Researcher: The target is superoxide dismutase, with this sequence: MLCRVGYVRRCAATFNPLLGAVTSRQKHALPDLTYDYGALEPHICAEIMQLHHSKHHATYVNNLNVTEEKYQEALAKGDVTTQVSLQPALKFNGGGHINHTIFWTNLSPNGGGEPQGELLEAIKRDFGSFQKMKEKISAATVAVQGSGWGWLGFEKESGRLRIAACANQDPLQGTTGLIPLLGIDVWEHAYYLQYKNVRPDYVKAIWNVVNWENVSERFQAAKK

The starting minibinder is: GSERREIERKIEKVREAIHIVDMMMFELLIKAFEVKQEYLRSGDGERKEELRRLMERYERELEELQRIKEELVEILEKLQAMLQ

Computed backbone of the complex, before any changes:
């Protein structure tokens, strides 16, 4: 029976008024960092941070805004073909914006060390120890073929922490259902100017700047 | 024949509907993400509680879209089997 197909096409034609009536035209913005581009030295050099934030992330934001503008135009015209054709750009640029927004907050010039409190207890429960979790995330992250991300995520249904890798800019939640807590970007733009072809050295170094307070805040929000 | 062509047309329509649902889910995911960032920045109070409720609404809408997608995938699989 194709009744559901007709419903979906009608919902797509009116989707804008239901989901975006108040905020349909609000543009996404490049978030400001709470630290200077040089603040993560020597682990991530200032040149990487400046290019990564001010160029790469800014481009994801700009392209996301352009894509959403085209999507709103297609919705208003009932142009279903154009709506569908925008999906790859929405996924790539929306994912890029999401991933990098999390990434900047996951890092701190006062970062490193170990998590505390309920997050540490969950880490011990699910991985045995903080060191074992670091080893597993690092291995999964280094093993990403091509461009992608390694993630620590939260599975709400089970209450368990999970490790996952995502290709390209695929957002963790949209891809796996896991709520993102900590992401490590392994696109070459994240490390090549400093670490060249030695991705493992970059991944080893980034643990020194992880903002465990932010990861814990994301964990507490995910549990609600 | 014409029966085979009609099934193939239905398959194309179902595939299109699945893509539309995926697009709706990604837009909603992005909106929910922006609300979550504001939630994390907000201090305790009425605004933070408003953002929490909005996050819950978006979660429910995402769950409904996921159910619709699963139904469409089942329909697609049945139609594809009719061509085997």
């Amino acid at each position: 029976m194709l009744c559901r197909v007709g419903y979906v096409r009608r919902c797509a034609a009116t989707f804008n008024p239901l989901l975006g009536a108040v905020t349909s035209r609000q543009k996404h913005a490049l978030p400001d960092l709470t630290y200077d581009y040089g603040a993560l030295e020597p682990h991530i050099c200032a040149e990487i941070m400046q290019l990564h934030h001010s160029k790469h992330h800014a481009t994801y934001v700009n392209n996301l805004n352009v894509t959403e503008e085209k999507y709103q135009e297609a919705l208003a015209k009932g142009d279903v073909t154009t709506q569908v054709s925008l999906q790859p750009a929405l996924k790539f640029n929306g994912g890029g914006h999401i991933n990098h927004t999390i990434f900047w907050t996951n890092l701190s010039p006062n970062g490193g060390g170990e998590p505390q409190g309920e997050l540490l207890e969950a880490i011990k429960r699910d991985f045995g120890s903080f060191q074992k979790m670091k080893e597993k995330i690092s291995a999964a992250t280094v093993a990403v073929q091509g461009s992608g991300w390694g993630w620590l995520g939260f599975e709400k249904e089970s209450g368990r922490l999970r490790i996952a890798a995502c290709a390209n800019q695929d957002p963790l939640q949209g891809t796996t259902g896991l709520i993102p807590l900590l992401g490590i970007d392994v696109w070459e733009h994240a490390y090549y100017l400093q670490y060249k072809n030695v991705r493992p050295d970059y991944v080893k170094a980034i643990w020194n700047v992880v903002n465990w307070e932010n990861v814990s805040e994301r964990f507490q929000a995910a549990k609600k | 024949g014409s029966e085979r062509r009609e099934i193939e047309r239905k398959i194309e329509k179902v595939r299109e509907a699945i893509h539309i649902v995926d697009m709706m889910m990604f837009e909603l995911l992005i909106k929910a993400f922006e609300v979550k960032q504001e939630y994390l920045r907000s201090g305790d109070g009425e605004r933070k509680e408003e953002l929490r409720r909005l996050m819950e609404r978006y979660e429910r809408e995402l769950e409904e879209l996921q159910r619709i997608k699963e139904e469409l995938v089942e329909i697609l699989e049945k139609l594809q089997a009719m061509l085997q």

Modeller: Every structure and binding verdict here is a computed prediction, not a measurement.

Researcher: Is Met23Tyr/Glu27Arg, in the binder's first helix, good or bad for binding?

Modeller: Very bad, by prediction, so the starting design remains the incumbent. Arg27 turns a like-charge encounter with target Glu68 into a salt bridge and hydrogen-bonds to nearby target backbone. Tyr23 hydrogen-bonds to target Gln72 but gives up methionine's contacts with Leu86 and Gln87. The binder also moves, so the larger side chains may fit poorly despite their new polar partners.

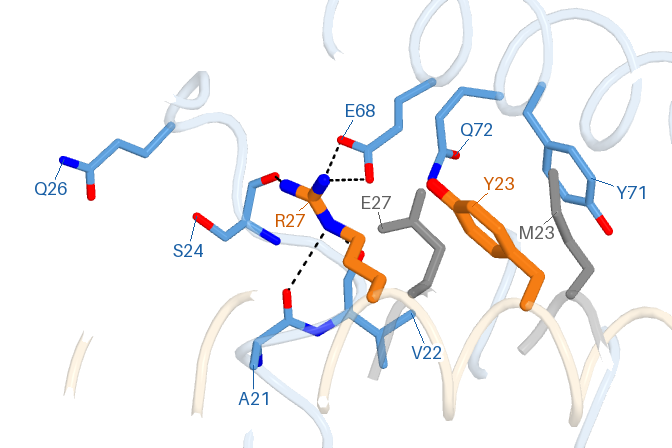
Glu27Arg and Met23Tyr, with old side chains gray and new ones orange, near target Val22, Glu68, Tyr71 and Gln72 in blue. Each close-up shows one of several predicted models, with close polar atoms joined by dashes; the text follows the consensus of the predictions, so the two can differ.

Researcher: Does the Met23Ile/Phe33Gln variant show enhanced affinity over the incumbent?

Modeller: No, predicted affinity is diminished. Branched Ile23 keeps target Tyr71, Gln87 and Leu90 but misses Leu86. Further along the helix, Gln33 loses target Thr101 and puts a polar amide against Ile98 and Ile102. Either loss of nonpolar packing could be responsible.

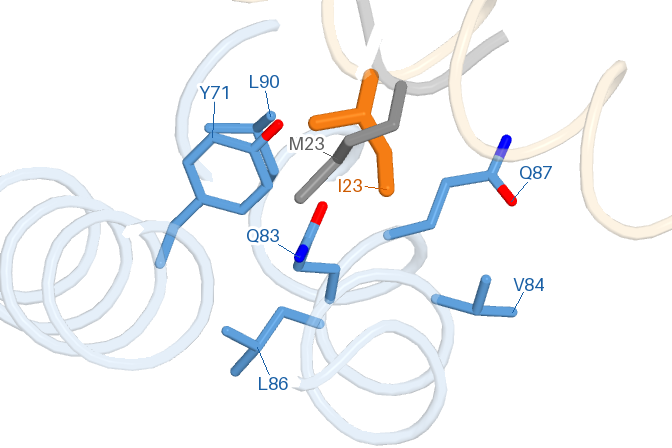
Met23Ile beside target Tyr71, Leu86, Gln87 and Leu90.

Researcher: Is binding gained or reduced with Val21Phe/Glu61Asp, one swap in each helix?

Modeller: Neither; predicted binding is about unchanged, and the incumbent stays. Binder position 21 trades target Val8 for Cys11, while position 61 goes from grazing target Leu19 to resting on Leu18. The second helix gains contact with target Phe15, but binder Glu16 loses its salt bridge to target Arg9, so the changes may cancel.

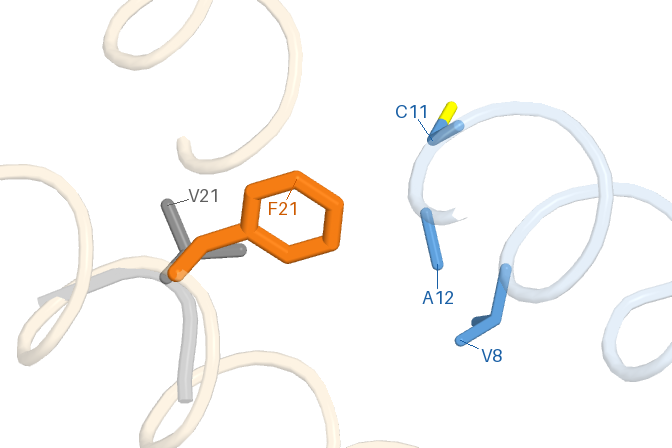
Val21Phe with target Val8, Cys11 and Ala12.

Researcher: How would you characterise the impact of Asp22Glu/Glu27Asp on the bound state?

Modeller: The modelled bound state is essentially unaltered, and neither swap is kept. The longer Glu22 hydrogen-bonds to target Gln87, which aspartate hardly reaches. The shorter Asp27 loses target Leu90 and still holds a negative charge near Glu68, so that repulsion presumably persists.

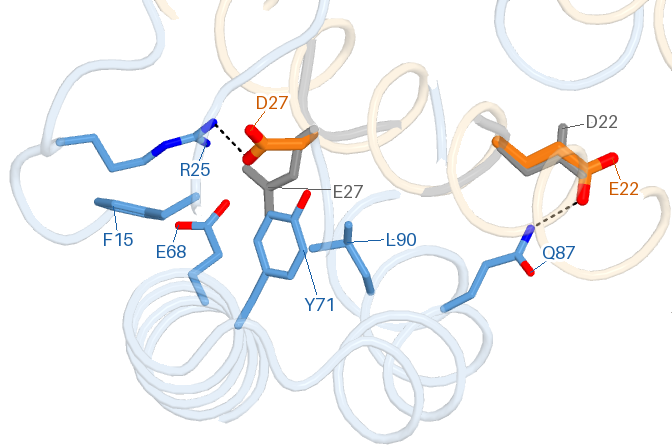
Glu27Asp and Asp22Glu among target Glu68, Tyr71, Gln87 and Leu90.

Researcher: Assume Leu40Tyr/Ile68Asp is introduced. Is binding predicted to drop?

Modeller: Yes, it's predicted to drop sharply. Late in the first helix, Leu40 lies against target Arg218, whereas Tyr40 only brushes Ala221, and binder Gln37 loses its hydrogen bond to that arginine. In the second helix, Asp68 brings a charge against target Tyr7, where shedding water may be costly. This round cannot separate the two effects.

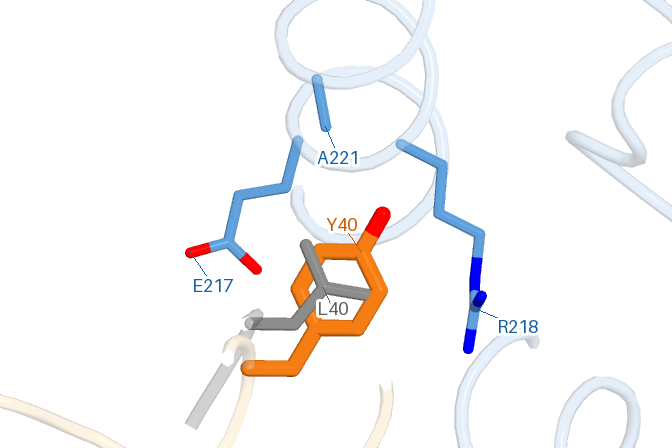
Leu40Tyr near target Glu217, Arg218 and Ala221.

Researcher: Good or bad for binding: Glu27Met/Tyr39Trp?

Modeller: Good, the prediction says, and this becomes the incumbent. Met27 keeps the contacts with target Tyr71 and Leu90 while removing the negative charge beside Glu68. Trp39 gives up tyrosine's hydrogen bond to target Lys224 and only skims Ala221. The binder resettles, bringing its Phe26 onto target Gly94 and its Ile30 onto target His28. Relief of repulsion is a plausible cause, though neither swap is tested alone.

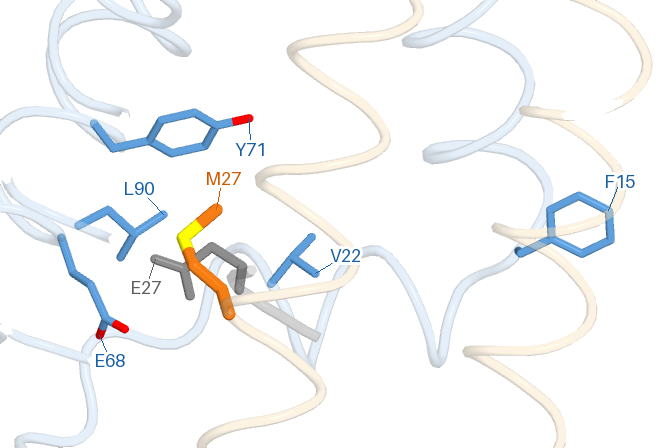
Glu27Met beside target Glu68, Tyr71 and Leu90.

Researcher: Does Met27His/Glu71Gly enhance affinity over this new incumbent?

Modeller: No, expected affinity is greatly diminished. His27 adds contacts with target Phe15, Pro17 and Glu68, but the binder moves and its Met23 leaves target Leu86 and Leu90. In the second helix, Gly71 loses glutamate's hydrogen bond to target Tyr7. A rigid polar ring may disturb the neighbouring packing, and glycine may weaken the helix.

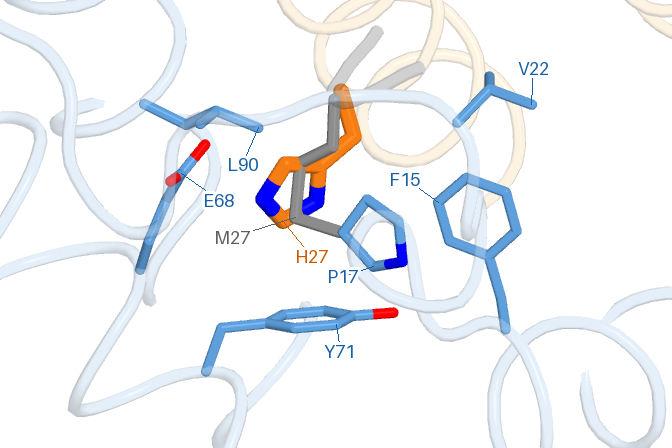
Met27His amid target Phe15, Pro17, Glu68, Tyr71 and Leu90.

Researcher: With His19Met/Glu34Asp, is binding gained or reduced?

Modeller: Reduced, in the model. Met19 touches target Val84 as histidine does, and Asp34 retains the hydrogen bonds to target His28 and His97, so the local contacts explain little. Elsewhere, binder Gln37 and Leu40 both release target Arg218, which may outweigh a new salt bridge from binder Lys31 to target Glu68.

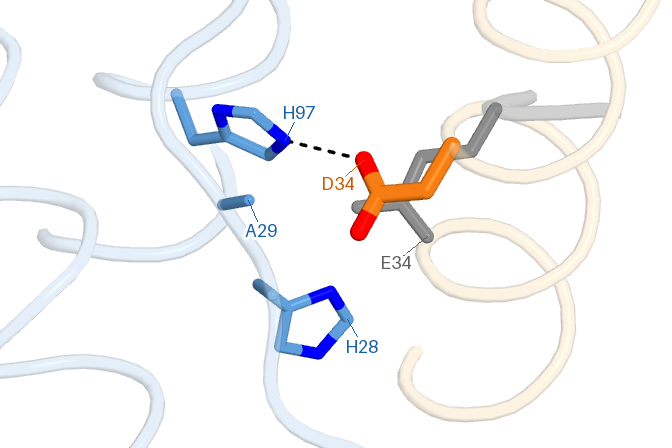
Glu34Asp with target His28, Ala29 and His97.

Researcher: What does Phe26Asn/Phe33Leu do to the bound state?

Modeller: It is predicted to be strongly destabilised. From the first helix, Phe26 spreads across target Leu90, Lys91, Gly94, Ile98 and Pro171, a surface that small, polar Asn26 scarcely reaches. Leu33 keeps target Ile98 and Thr101 but loses Ile102. The broad rings probably supply coverage that smaller side chains cannot, though the blame can't be divided.

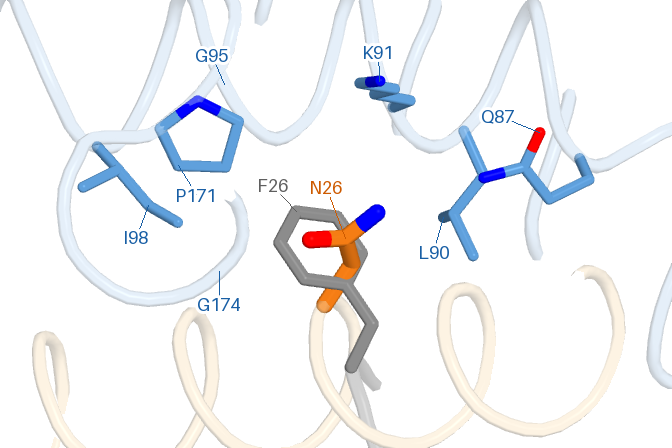
Phe26Asn facing target Leu90, Lys91, Ile98 and Pro171.

Researcher: Suppose the binder takes Met27Val/Glu64Met. Is binding expected to fall?

Modeller: Yes, it's expected to fall steeply. Val27 touches target Val22 and Tyr71 but no longer Leu90; valine is shorter than methionine and less comfortable in a helix. In the second helix, Met64 loses glutamate's contact with target Phe15 and only grazes Leu18. Nonpolar character alone seems insufficient without the reach and shape to match.

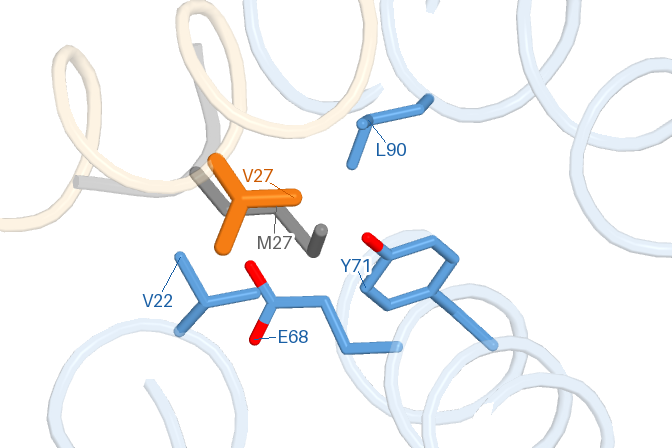
Met27Val near target Val22, Glu68, Tyr71 and Leu90.

Researcher: Is Glu34Phe/Ile75Val good or bad for binding?

Modeller: Bad, as computed. Phe34 lies against target His97, Ile98 and Thr101, but cannot replace glutamate's hydrogen bonds to His28 and His97. Val75, in the second helix, loses only a faint contact with target Met1. The missing hydrogen bonds look the likelier cause, though that is an inference.

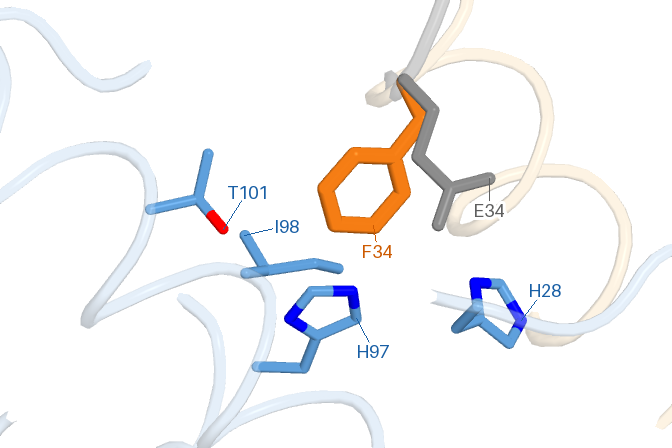
Glu34Phe beside target His28, His97, Ile98 and Thr101.

Researcher: Does the Lys10Ala/Gln37Val variant have higher affinity than the incumbent?

Modeller: No, its modelled affinity is much lower. Early in the first helix, Lys10 has just a glancing contact with target Cys3 to lose. Val37 meets target Thr101 but cannot make glutamine's hydrogen bond to Arg218. The binder repositions and its Phe33 leaves target Thr101 and Ile102, suggesting that Gln37 helps seat this stretch of helix.

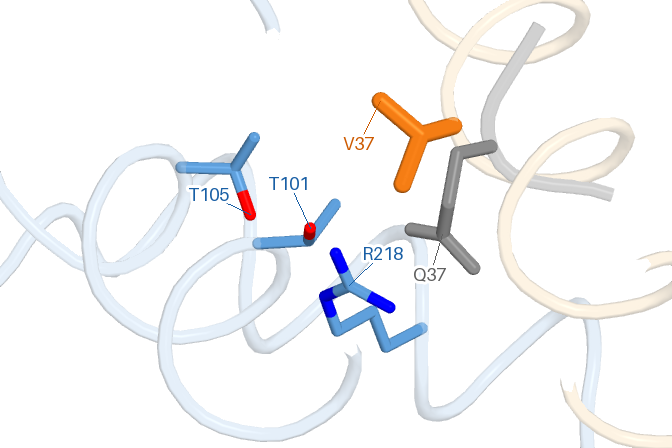
Gln37Val with target Thr101, Thr105 and Arg218.

Researcher: Is binding gained or reduced with Met24Val/Glu61Leu?

Modeller: Neither; it's predicted to stay about level, so the incumbent stands. Methionine and valine at binder position 24 both make only marginal contact with target Val22 and Tyr71. Leu61 rests on target Leu18 just as glutamate does, so little changes at either site.

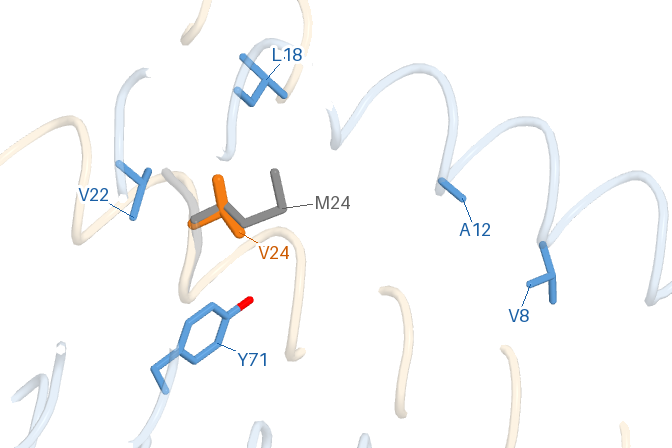
Met24Val near target Ala12, Val22 and Tyr71.

Researcher: How would you characterise the effect of His19Thr/Met24Gln on the bound state?

Modeller: The modelled bound state is stabilised, and both swaps join the incumbent. Where Met24 is loosely engaged, Gln24 lies against target Phe15 and hydrogen-bonds to Tyr71. Thr19 keeps the contact with target Val84, which binder Glu16 also reaches as the binder adjusts. An amide suits a tyrosine hydroxyl, but the smaller residue at position 19 may contribute too.

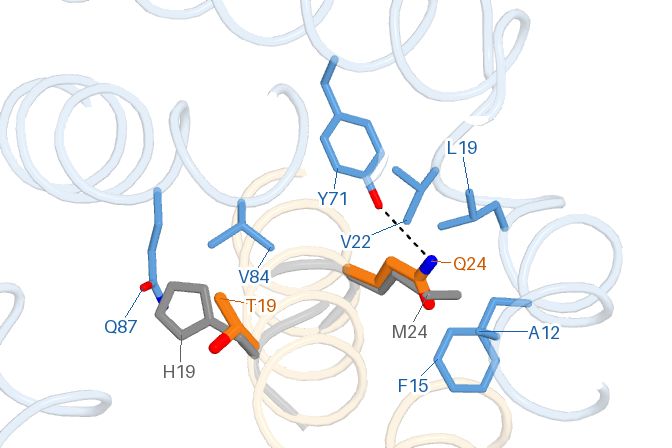
Met24Gln and His19Thr with target Phe15, Tyr71 and Val84.

Researcher: Assume Lys10Thr/Leu28Tyr is added. Is binding predicted to drop?

Modeller: No, it's predicted to stay roughly level, and the swaps are not retained. Thr10 meets target Val8, where lysine has no lasting partner, while the bulkier Tyr28 loosens leucine's contact with target Val22. The binder moves, and the gains and losses appear to balance.

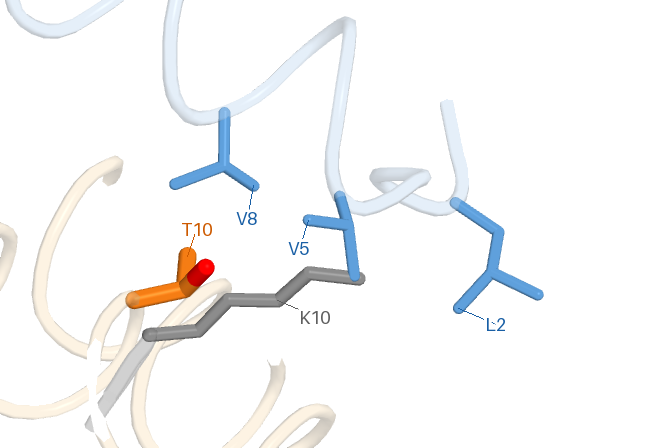
Lys10Thr near target Leu2, Val5 and Val8.

Researcher: Which design is best overall?

Modeller: The best predicted binder carries His19Thr/Met24Gln/Glu27Met/Tyr39Trp: GSERREIERKIEKVREAITIVDMQMFMLLIKAFEVKQEWLRSGDGERKEELRRLMERYERELEELQRIKEELVEILEKLQAMLQ

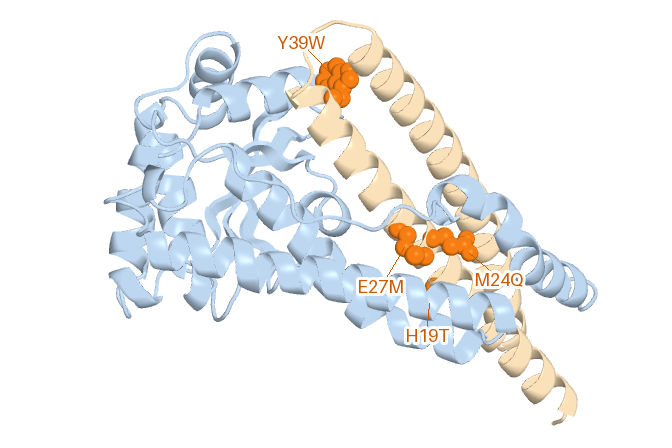
The whole final complex, with the target pale blue, the binder pale orange and side chains that differ from the start as orange spheres.

Researcher: So what does this target want from a binder?

Modeller: The predictions favor a first helix with a nonpolar centre and well-matched polar partners around it, although paired swaps make each position's role an inference. In the centre, they favor flexible methionines at binder positions 23 and 27, against target Tyr71 and Leu90. They also favor phenylalanines at 26 and 33, covering the target surface from Leu90 to Ile102.

Around these, the favored design hydrogen-bonds through its Gln24 to target Tyr71, its Glu34 to target His28 and His97, and its Gln37 to target Arg218, which binder Leu40 also touches. Binder Thr19 and Trp39 arrive in improving rounds, but their own contributions are unclear.

The predictions argue against a charged, ring-bearing or short branched residue at binder position 27, smaller replacements for the phenylalanines, and swaps that break the links to the target's histidines or Arg218. They favor new contacts that leave the central packing intact.